# A nanobody interface on NosJ

The target is NosJ from Actinomycetes, possibly a single domain of the protein.

Target sequence: MTSQRTTPRTPDGVPDLQEELAGLLQEDDPRRRLDSLETVVVLSYFARQAPGRTLPELPDAPRTIEGWVTWADQRSSAS

Starting nanobody (VHH): QVQLQESGGGLVQAGGSLRLSCAASGNIAFFNNYGWYRQAPGKEREFVAAISGLGITKYADSVKGRFTISRDNAKNTVYLQMNSLKPEDTAVYYCASGNGKYWGQGTQVTVSS

Backbone model:
């Protein structure tokens, strides 16, 4: 019961952002430091998902999956 | 700030079709998974369909084969195509994103027999 349980959840089998990035990079550790090529892959993912949105430049880009999830969350909500 | 706005609801005869739209504004595109939920009077809100940022979809068993979720990233819009509608599909339909962090206000779908 979503009203009695107060908060709906992401449906089973539909990945959230962390799970999508993990699959895209074939990386299960969200804290492992990504190399430059892996970081470009994530930049390309966001460029396709959000055309015209400002993305971080490579020197300032997050270097972990966890960092990218935090970055995306901060830009999508009032933190 | 993120806002979700549903549209496309209405009254339709059984067997008919409707297409719901959910327009997202703000930075919601970075979350990338969206879902449709529905709530009939006196019942719990229930899952209908979801789509991930890479386009992976999932459907409730009750709507498989009749409903199709899709997205257009350039327009920041998610759609629910509802075919072969039944009176049991009557509900307020909600768009959600961010693991239920953001919800639209809902659009009424009424299917008459």
């Amino acid at each position: 019961m979503t009203s009695q349980r107060t908060t709906p959840r992401t449906p089973d089998g539909v990945p959230d952002l962390q799970e999508e990035l993990a699959g895209l990079l074939q990386e299960d550790d969200p804290r492992r430091r990504l190399d430059s090529l892996e970081t470009v892959v994530v930049l390309s993912y966001f460029a396709r998902q959000a055309p015209g949105r400002t993305l971080p430049e490579l020197p300032d880009a997050p270097r972990t999956i966890e960092g990218w999830v935090t970055w995306a969350d901060q830009r999508s909500s009032a933190s | 700030q993120v806002q979700l706005q549903e549209s496309g609801g209405g009254l339709v005869q059984a067997g008919g079709s409707l297409r719901l739209s959910c327009a997202a504004s703000g930075n919601i595109a970075f979350f990338n998974n969206y879902g449709w939920y529905r709530q009939a009077p006196g019942k719990e809100r229930e899952f209908v369909a979801a789509i991930s940022g890479l386009g992976i979809t999932k459907y409730a068993d009750s709507v498989k084969g009749r409903f199709t979720i899709s997205r257009d990233n350039a327009k920041n819009t998610v759609y629910l195509q509802m075919n072969s509608l039944k009176p049991e599909d009557t509900a307020v339909y909600y768009c959600a994103s961010g693991n239920g962090k953001y919800w639209g206000q809902g659009t009424q779908v009424t299917v008459s027999s």

Structures and binding effects alike are computed predictions, not measurements. Numbering is sequential along each chain rather than by an antibody scheme, and all changes are in the binder.

In the starting design, CDR1 places Phe30 among target Phe46, Trp71, Ala72 and their neighbors. CDR2 hydrogen-bonds to target Glu20 and Gln49, while Lys101 of CDR3 forms a salt bridge with target Asp73. Framework aromatics lie along the target's N-terminal loop at Pro8 and Pro11.

## The helical face and N-terminal loop

A29L+A50F+N99S changes all three CDRs. Binder Ala29 grazes target Ala50 and Arg53, binder Ala50 rests on target Pro11 and Val14, and Asn99 hydrogen-bonds to target Thr10. The variant is predicted to leave the binder less able to bind. No reliable pose emerges, so contacts cannot explain why.

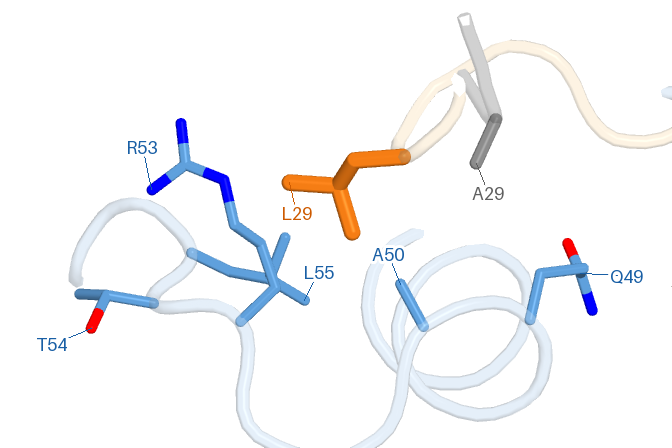
A29L near target Ala50, Arg53 and Leu55, with the old side chain gray, the new one orange and target residues blue. In every panel, a dashed line is a polar contact in that particular model; the discussion ignores those that don't recur across predictions.

A29L+G98N+G100N enlarges Ala29 along with two CDR3 glycines: Gly98 has no stable contact, and Gly100 skims target Pro8. Predicted binding is about the same, and the start remains the current lead. Asn100 bonds to the backbone of target Pro8, but Tyr102 loses its bond to target Ser76, perhaps offsetting the gain. Leu29 finds no steady partner.

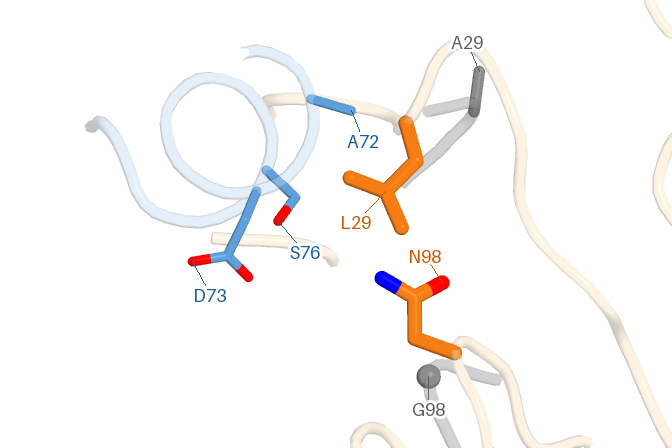
A29L and G98N with target Ala72, Asp73 and Ser76, the old binder laid onto the new pose.

F30Y+K101P+Y102L alters the Phe30 cluster, the Lys101 salt bridge and Tyr102's contact with target Ser76. With these changes, the binder is expected to bind far worse. Its placement is uncertain; lost charge pairing, proline's rigidity or a buried hydroxyl could each contribute.

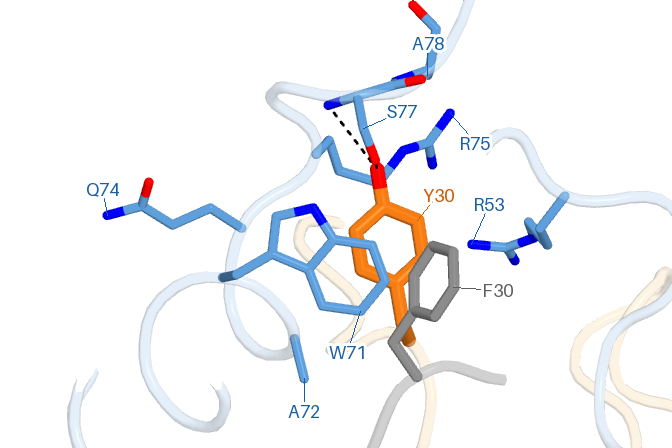
F30Y near target Arg53, Trp71, Ala72 and Arg75.

## Gly53 and the CDR3 edge

G53I adds a branched side chain where the CDR2 backbone bonds to target Glu20 and Gln49. It produces much weaker predicted binding, with no dependable pose. This close approach probably leaves little room for a side chain, or needs a backbone shape that favors glycine.

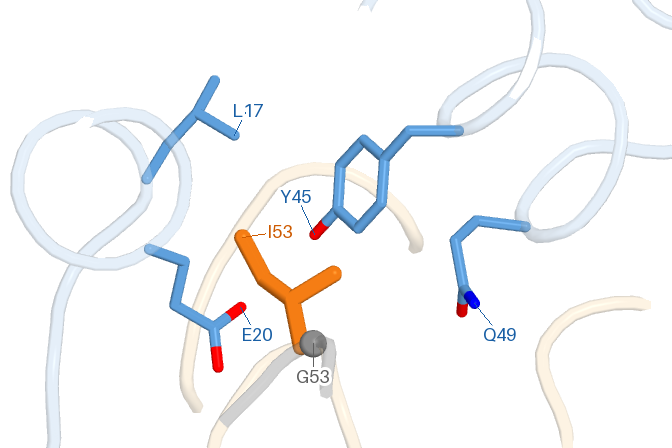
G53I among target Leu17, Glu20, Tyr45 and Gln49.

Y102S removes the ring that lies against target Ser76 and bonds to its backbone. Predicted affinity is compromised. Ser102 makes no lasting contact, and binder Val2 and Phe31 also leave target Ser76, suggesting that tyrosine's reach steadies this edge.

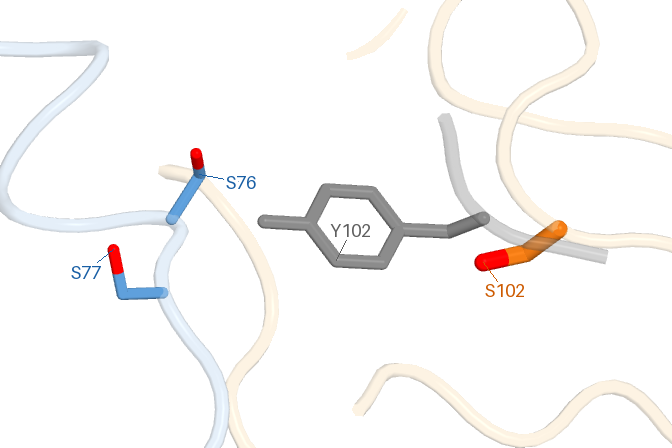
Y102S beside target Ser76 and Ser77.

G98N alone replaces a glycine that has no stable target contact. The variant is expected to bind better and becomes the current lead. Asn98 only brushes target Ser76, but CDR1 shifts: Ile28 meets target Ala50, Asn32 meets target Tyr45, and Phe30 trades target Ala50 and Arg53 for Ser76. The benefit may be indirect, through loop shape, and was not apparent alongside A29L+G100N.

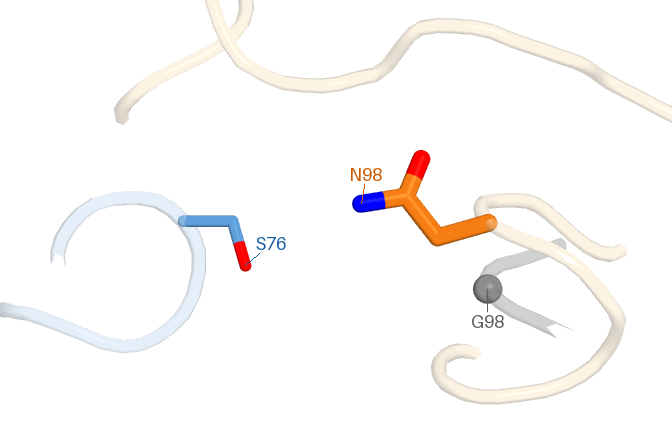
G98N near target Ser76.

F30D+G53D+N98F replaces Phe30 against target Phe46 and Trp71, Gly53 (now bonded to target Glu20 and Arg48), and Asn98 near target Ser76. The computed result is far worse binding. The binder adopts a different pose, in which Asp53 pairs with target Arg48, Phe98 meets target Gln26 and Asp30 has no steady contact. A carboxylate probably suits the largely nonpolar Phe30 site poorly, though no change is isolated.

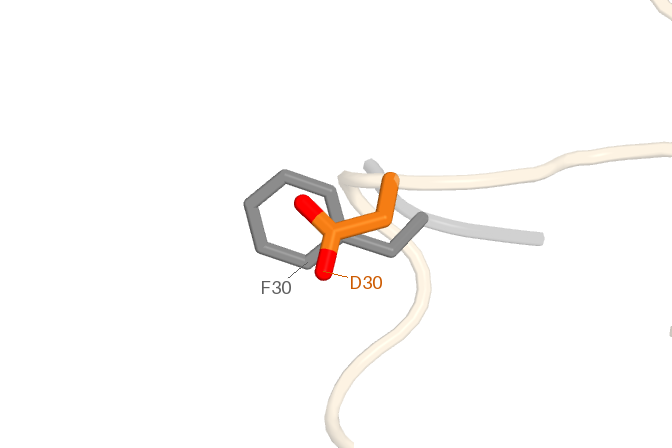
F30D with the old binder laid onto the new pose and no target residue close enough to draw.

## The CDR1 and CDR2 surface

I28V+N32W+A50F changes Ile28 on target Ala50 and Arg53, Asn32 on target Leu17 and Tyr45, and binder Ala50 on target Asp12 and Val14. This variant is predicted to bind better and is carried forward. Trp32 keeps both partners and reaches target Ala72 and Asp73, Phe50 covers target Val14 and Pro15, and Val28 retains target Arg53. The larger rings may bury more nonpolar surface, but the credit belongs to the set.

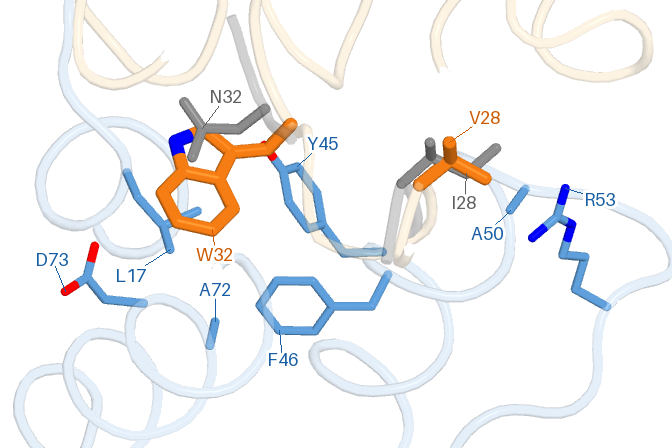
N32W and I28V with target Leu17, Tyr45, Arg53 and Ala72.

N33F+F50D+Y102W replaces Asn33, lightly touching target Pro15 and Asp16, Phe50 over target Val14 and Pro15, and Tyr102, bonded to target Ser76 and Ser77. It yields much weaker computed binding. Phe33 spreads to target Leu17 and Glu20, but Asp50 keeps only target Val14, and Trp102 lacks tyrosine's hydrogen bonds. Those losses, with a charge against a nonpolar patch, may outweigh the added contact.

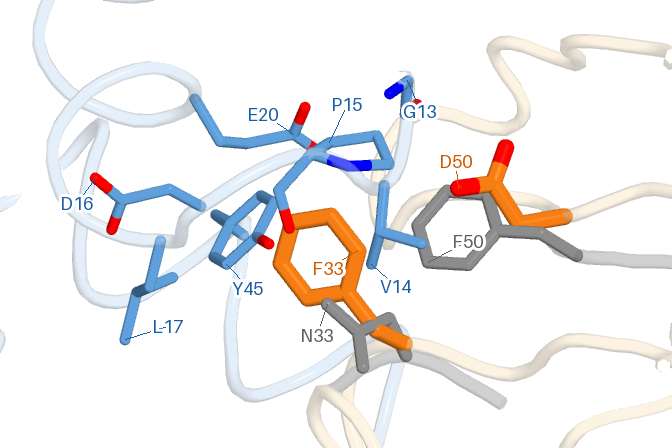
N33F and F50D with target Val14, Pro15, Asp16, Leu17 and Glu20.

A29L+N99S+G100N changes Ala29, loosely near target Ala50 and Leu55; Asn99, contacting target Pro15 and Asp16; and Gly100, currently without a steady partner. Predicted affinity is improved, making this the current lead. Leu29 nestles against target Ala47, Ala50, Arg53 and Leu55, Asn100 bonds to the backbone of target Pro8, and Ser99 makes only slight contact. Each change appeared earlier without a net gain, so their value seems to depend on the surrounding residues.

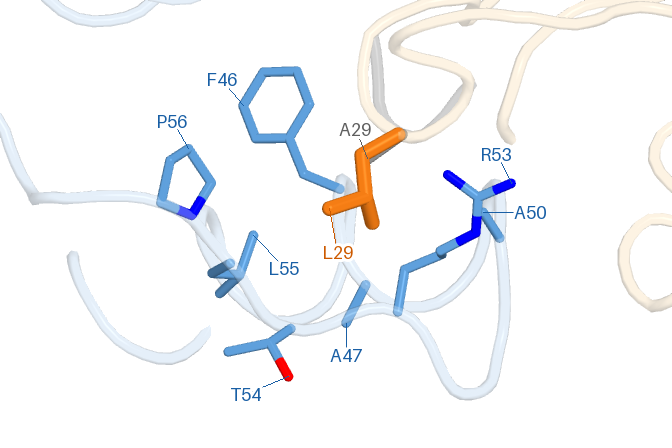
A29L among target Ala47, Ala50, Arg53 and Leu55.

N27Y+L29F+G53Y puts rings at Asn27, bonded to the backbone of target Arg75 and Ala78, at Leu29 beside target Leu55, and at Gly53 beside target Glu20. The variant is expected to be far less able to bind. Modeling finds no convincing pose, consistent with crowding at binder position 53, although the other changes may contribute.

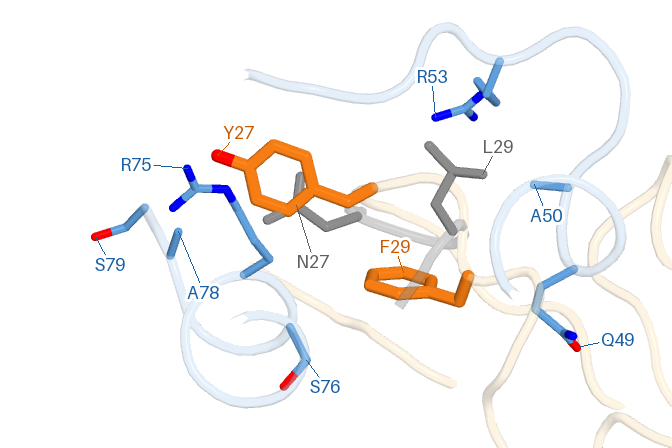
L29F and N27Y near target Ala50, Arg53, Arg75 and Ala78, the variant laid onto the earlier design's pose.

F31V+W32V+F50A shrinks Phe31, which grazes target Gln49 and Ser76; Trp32, on target Leu17, Tyr45 and Ala72; and Phe50, on target Val14 and Pro15. Modeled binding is worse. Val32 no longer reaches target Ala72, binder Ala50 misses target Pro15, and Leu29 loosens. New bonds from binder Gln1 to the target's C-terminal end apparently cannot replace the lost packing.

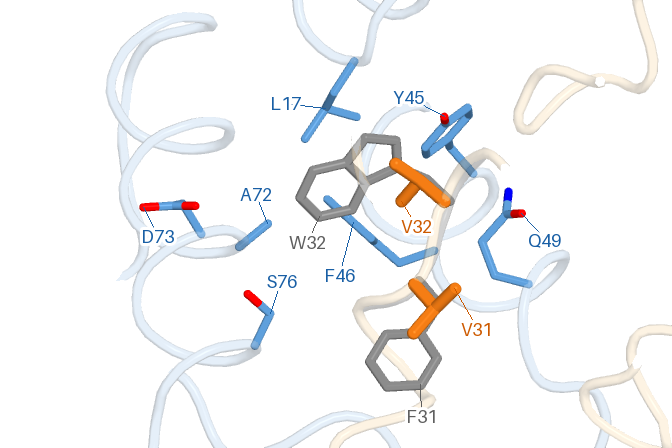
W32V and F31V with target Leu17, Tyr45, Gln49 and Ala72.

L29F+W32V+F50A trims the same Trp32 and Phe50 contacts while enlarging Leu29 at target Ala47, Ala50, Arg53 and Leu55. The binder is predicted to bind far worse. Phe29 adds target Thr54 and Pro56, yet Val28 loses target Ala50 and Asn27 loses its bond to target Ala78. The steeper decline than in the preceding variant hints that this ring displaces its neighbors.

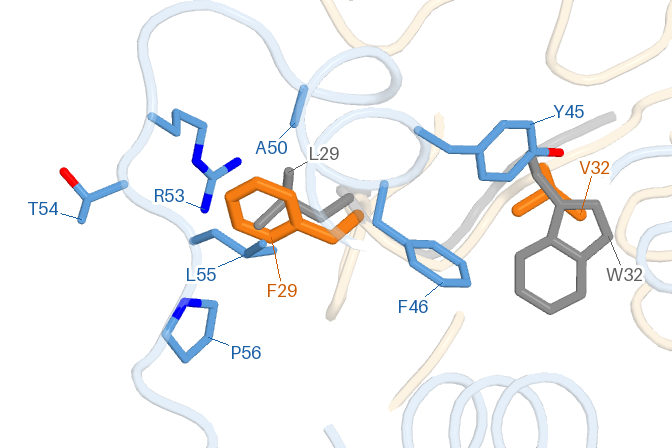
L29F and W32V with target Tyr45, Phe46, Arg53, Leu55 and Pro56.

## Around target Glu20 and Tyr45

F31T+W32L+G53M changes the lightly engaged Phe31, Trp32 on target Leu17, Tyr45 and Ala72, and Gly53, bonded to target Glu20 and Gln49. Much weaker binding is predicted. Met53 touches target Tyr45 and Phe46 but lacks the bond to target Gln49, Leu32 keeps only target Ala72, and Thr31 is disengaged. Methionine may intrude on the surface that Trp32 covered.

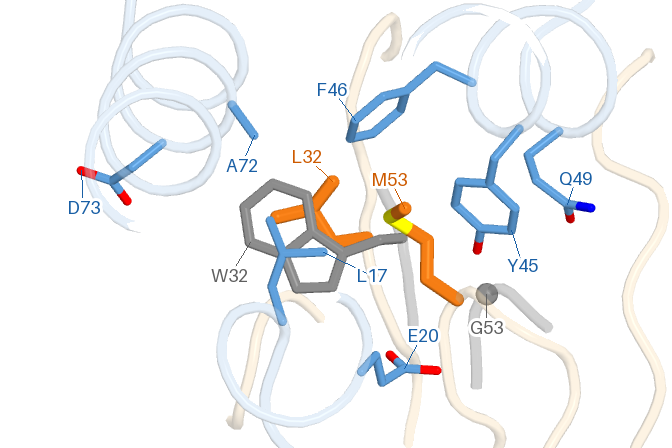
G53M and W32L with target Glu20, Tyr45, Phe46 and Ala72.

L29F+W32V+S52G replaces Leu29 and Trp32 at the same target patches, together with Ser52, which hydrogen-bonds to target Glu20. Modeled affinity is severely compromised. Phe29 misses target Ala47, and Val32 loses target Tyr45 and Ala72. Gly52 lacks the bonding hydroxyl, and Leu54 also releases target Glu20, suggesting that both CDR1 and CDR2 lose their grip.

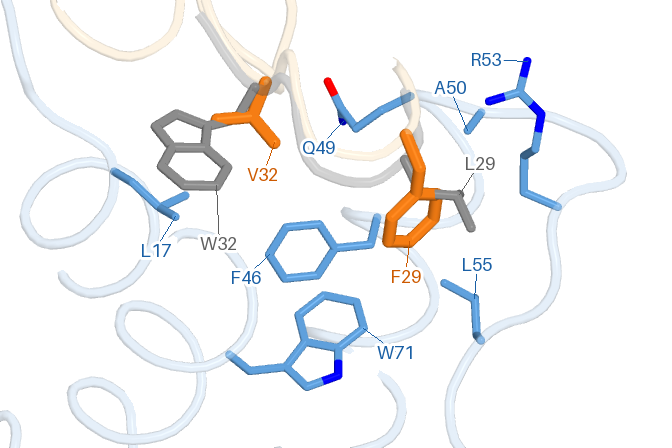
L29F and W32V with target Leu17, Phe46, Ala50, Arg53 and Leu55.

L54I swaps isomers at a residue that contacts target Glu20, Leu24, Tyr45 and Arg48 and bonds to that glutamate through its backbone. The variant is expected to bind about as well, and the current lead stays. Ile54 keeps the packing without the hydrogen bond, so nonpolar bulk may matter more here than exact shape.

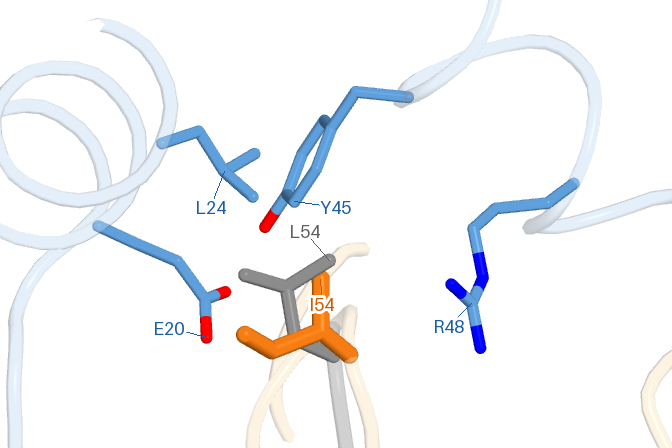
L54I against target Glu20, Leu24, Tyr45 and Arg48.

S52T+G53R+K58I changes Ser52 and Gly53, both bonded to target Glu20, and Lys58, lying along target Pro11 and Val14. Computed binding is far worse. No trustworthy pose results; although arginine could pair with glutamate, its bulk probably does not fit at binder position 53.

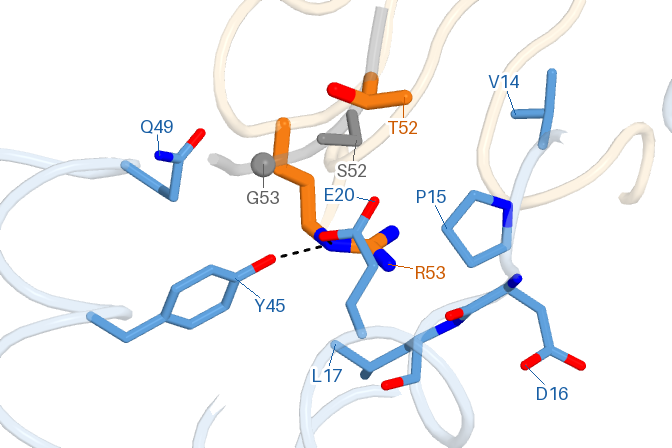
G53R and S52T near target Pro15, Glu20, Tyr45 and Gln49.

## The complete interface

The best design carries I28V+A29L+N32W+A50F+G98N+N99S+G100N. It is predicted to bind far better than the start, with a confidently modeled interface.

Final sequence: QVQLQESGGGLVQAGGSLRLSCAASGNVLFFWNYGWYRQAPGKEREFVAFISGLGITKYADSVKGRFTISRDNAKNTVYLQMNSLKPEDTAVYYCASNSNKYWGQGTQVTVSS

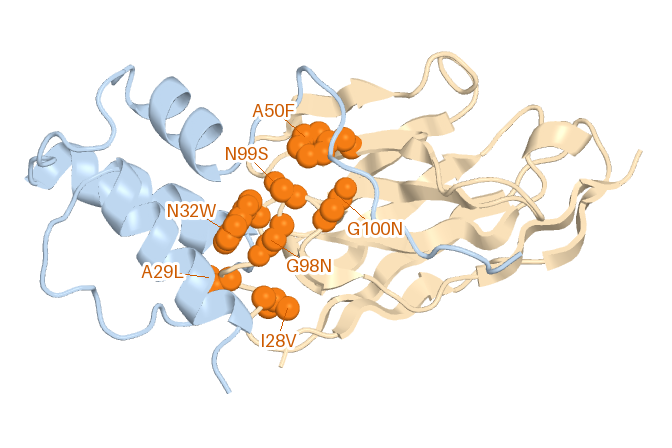
The whole final complex, with the target pale blue, the binder pale orange and side chains that differ from the start as orange spheres.

## What NosJ wants from a binder

The predictions favor nonpolar coverage from CDR1: Phe30 against target Phe46 and Trp71, Trp32 across target Leu17, Tyr45 and Ala72, and a medium-sized Leu29 beside target Ala50 and Leu55. In CDR2, they favor Phe50 over target Val14 and Pro15, Ser52 and Gly53 bonding to target Glu20, and leucine or isoleucine at position 54. In CDR3, they favor Asn98, Asn100 bonding to target Pro8, Lys101 pairing with target Asp73, and Tyr102 at target Ser76 and Ser77.

They argue against adding a side chain at binder position 53 or shortening Tyr102, both tested singly. Aspartate at binder position 30 or 50, phenylalanine at 29 and smaller replacements for Trp32 also look unfavorable, although that evidence, like most of the preferences above, comes from combined changes.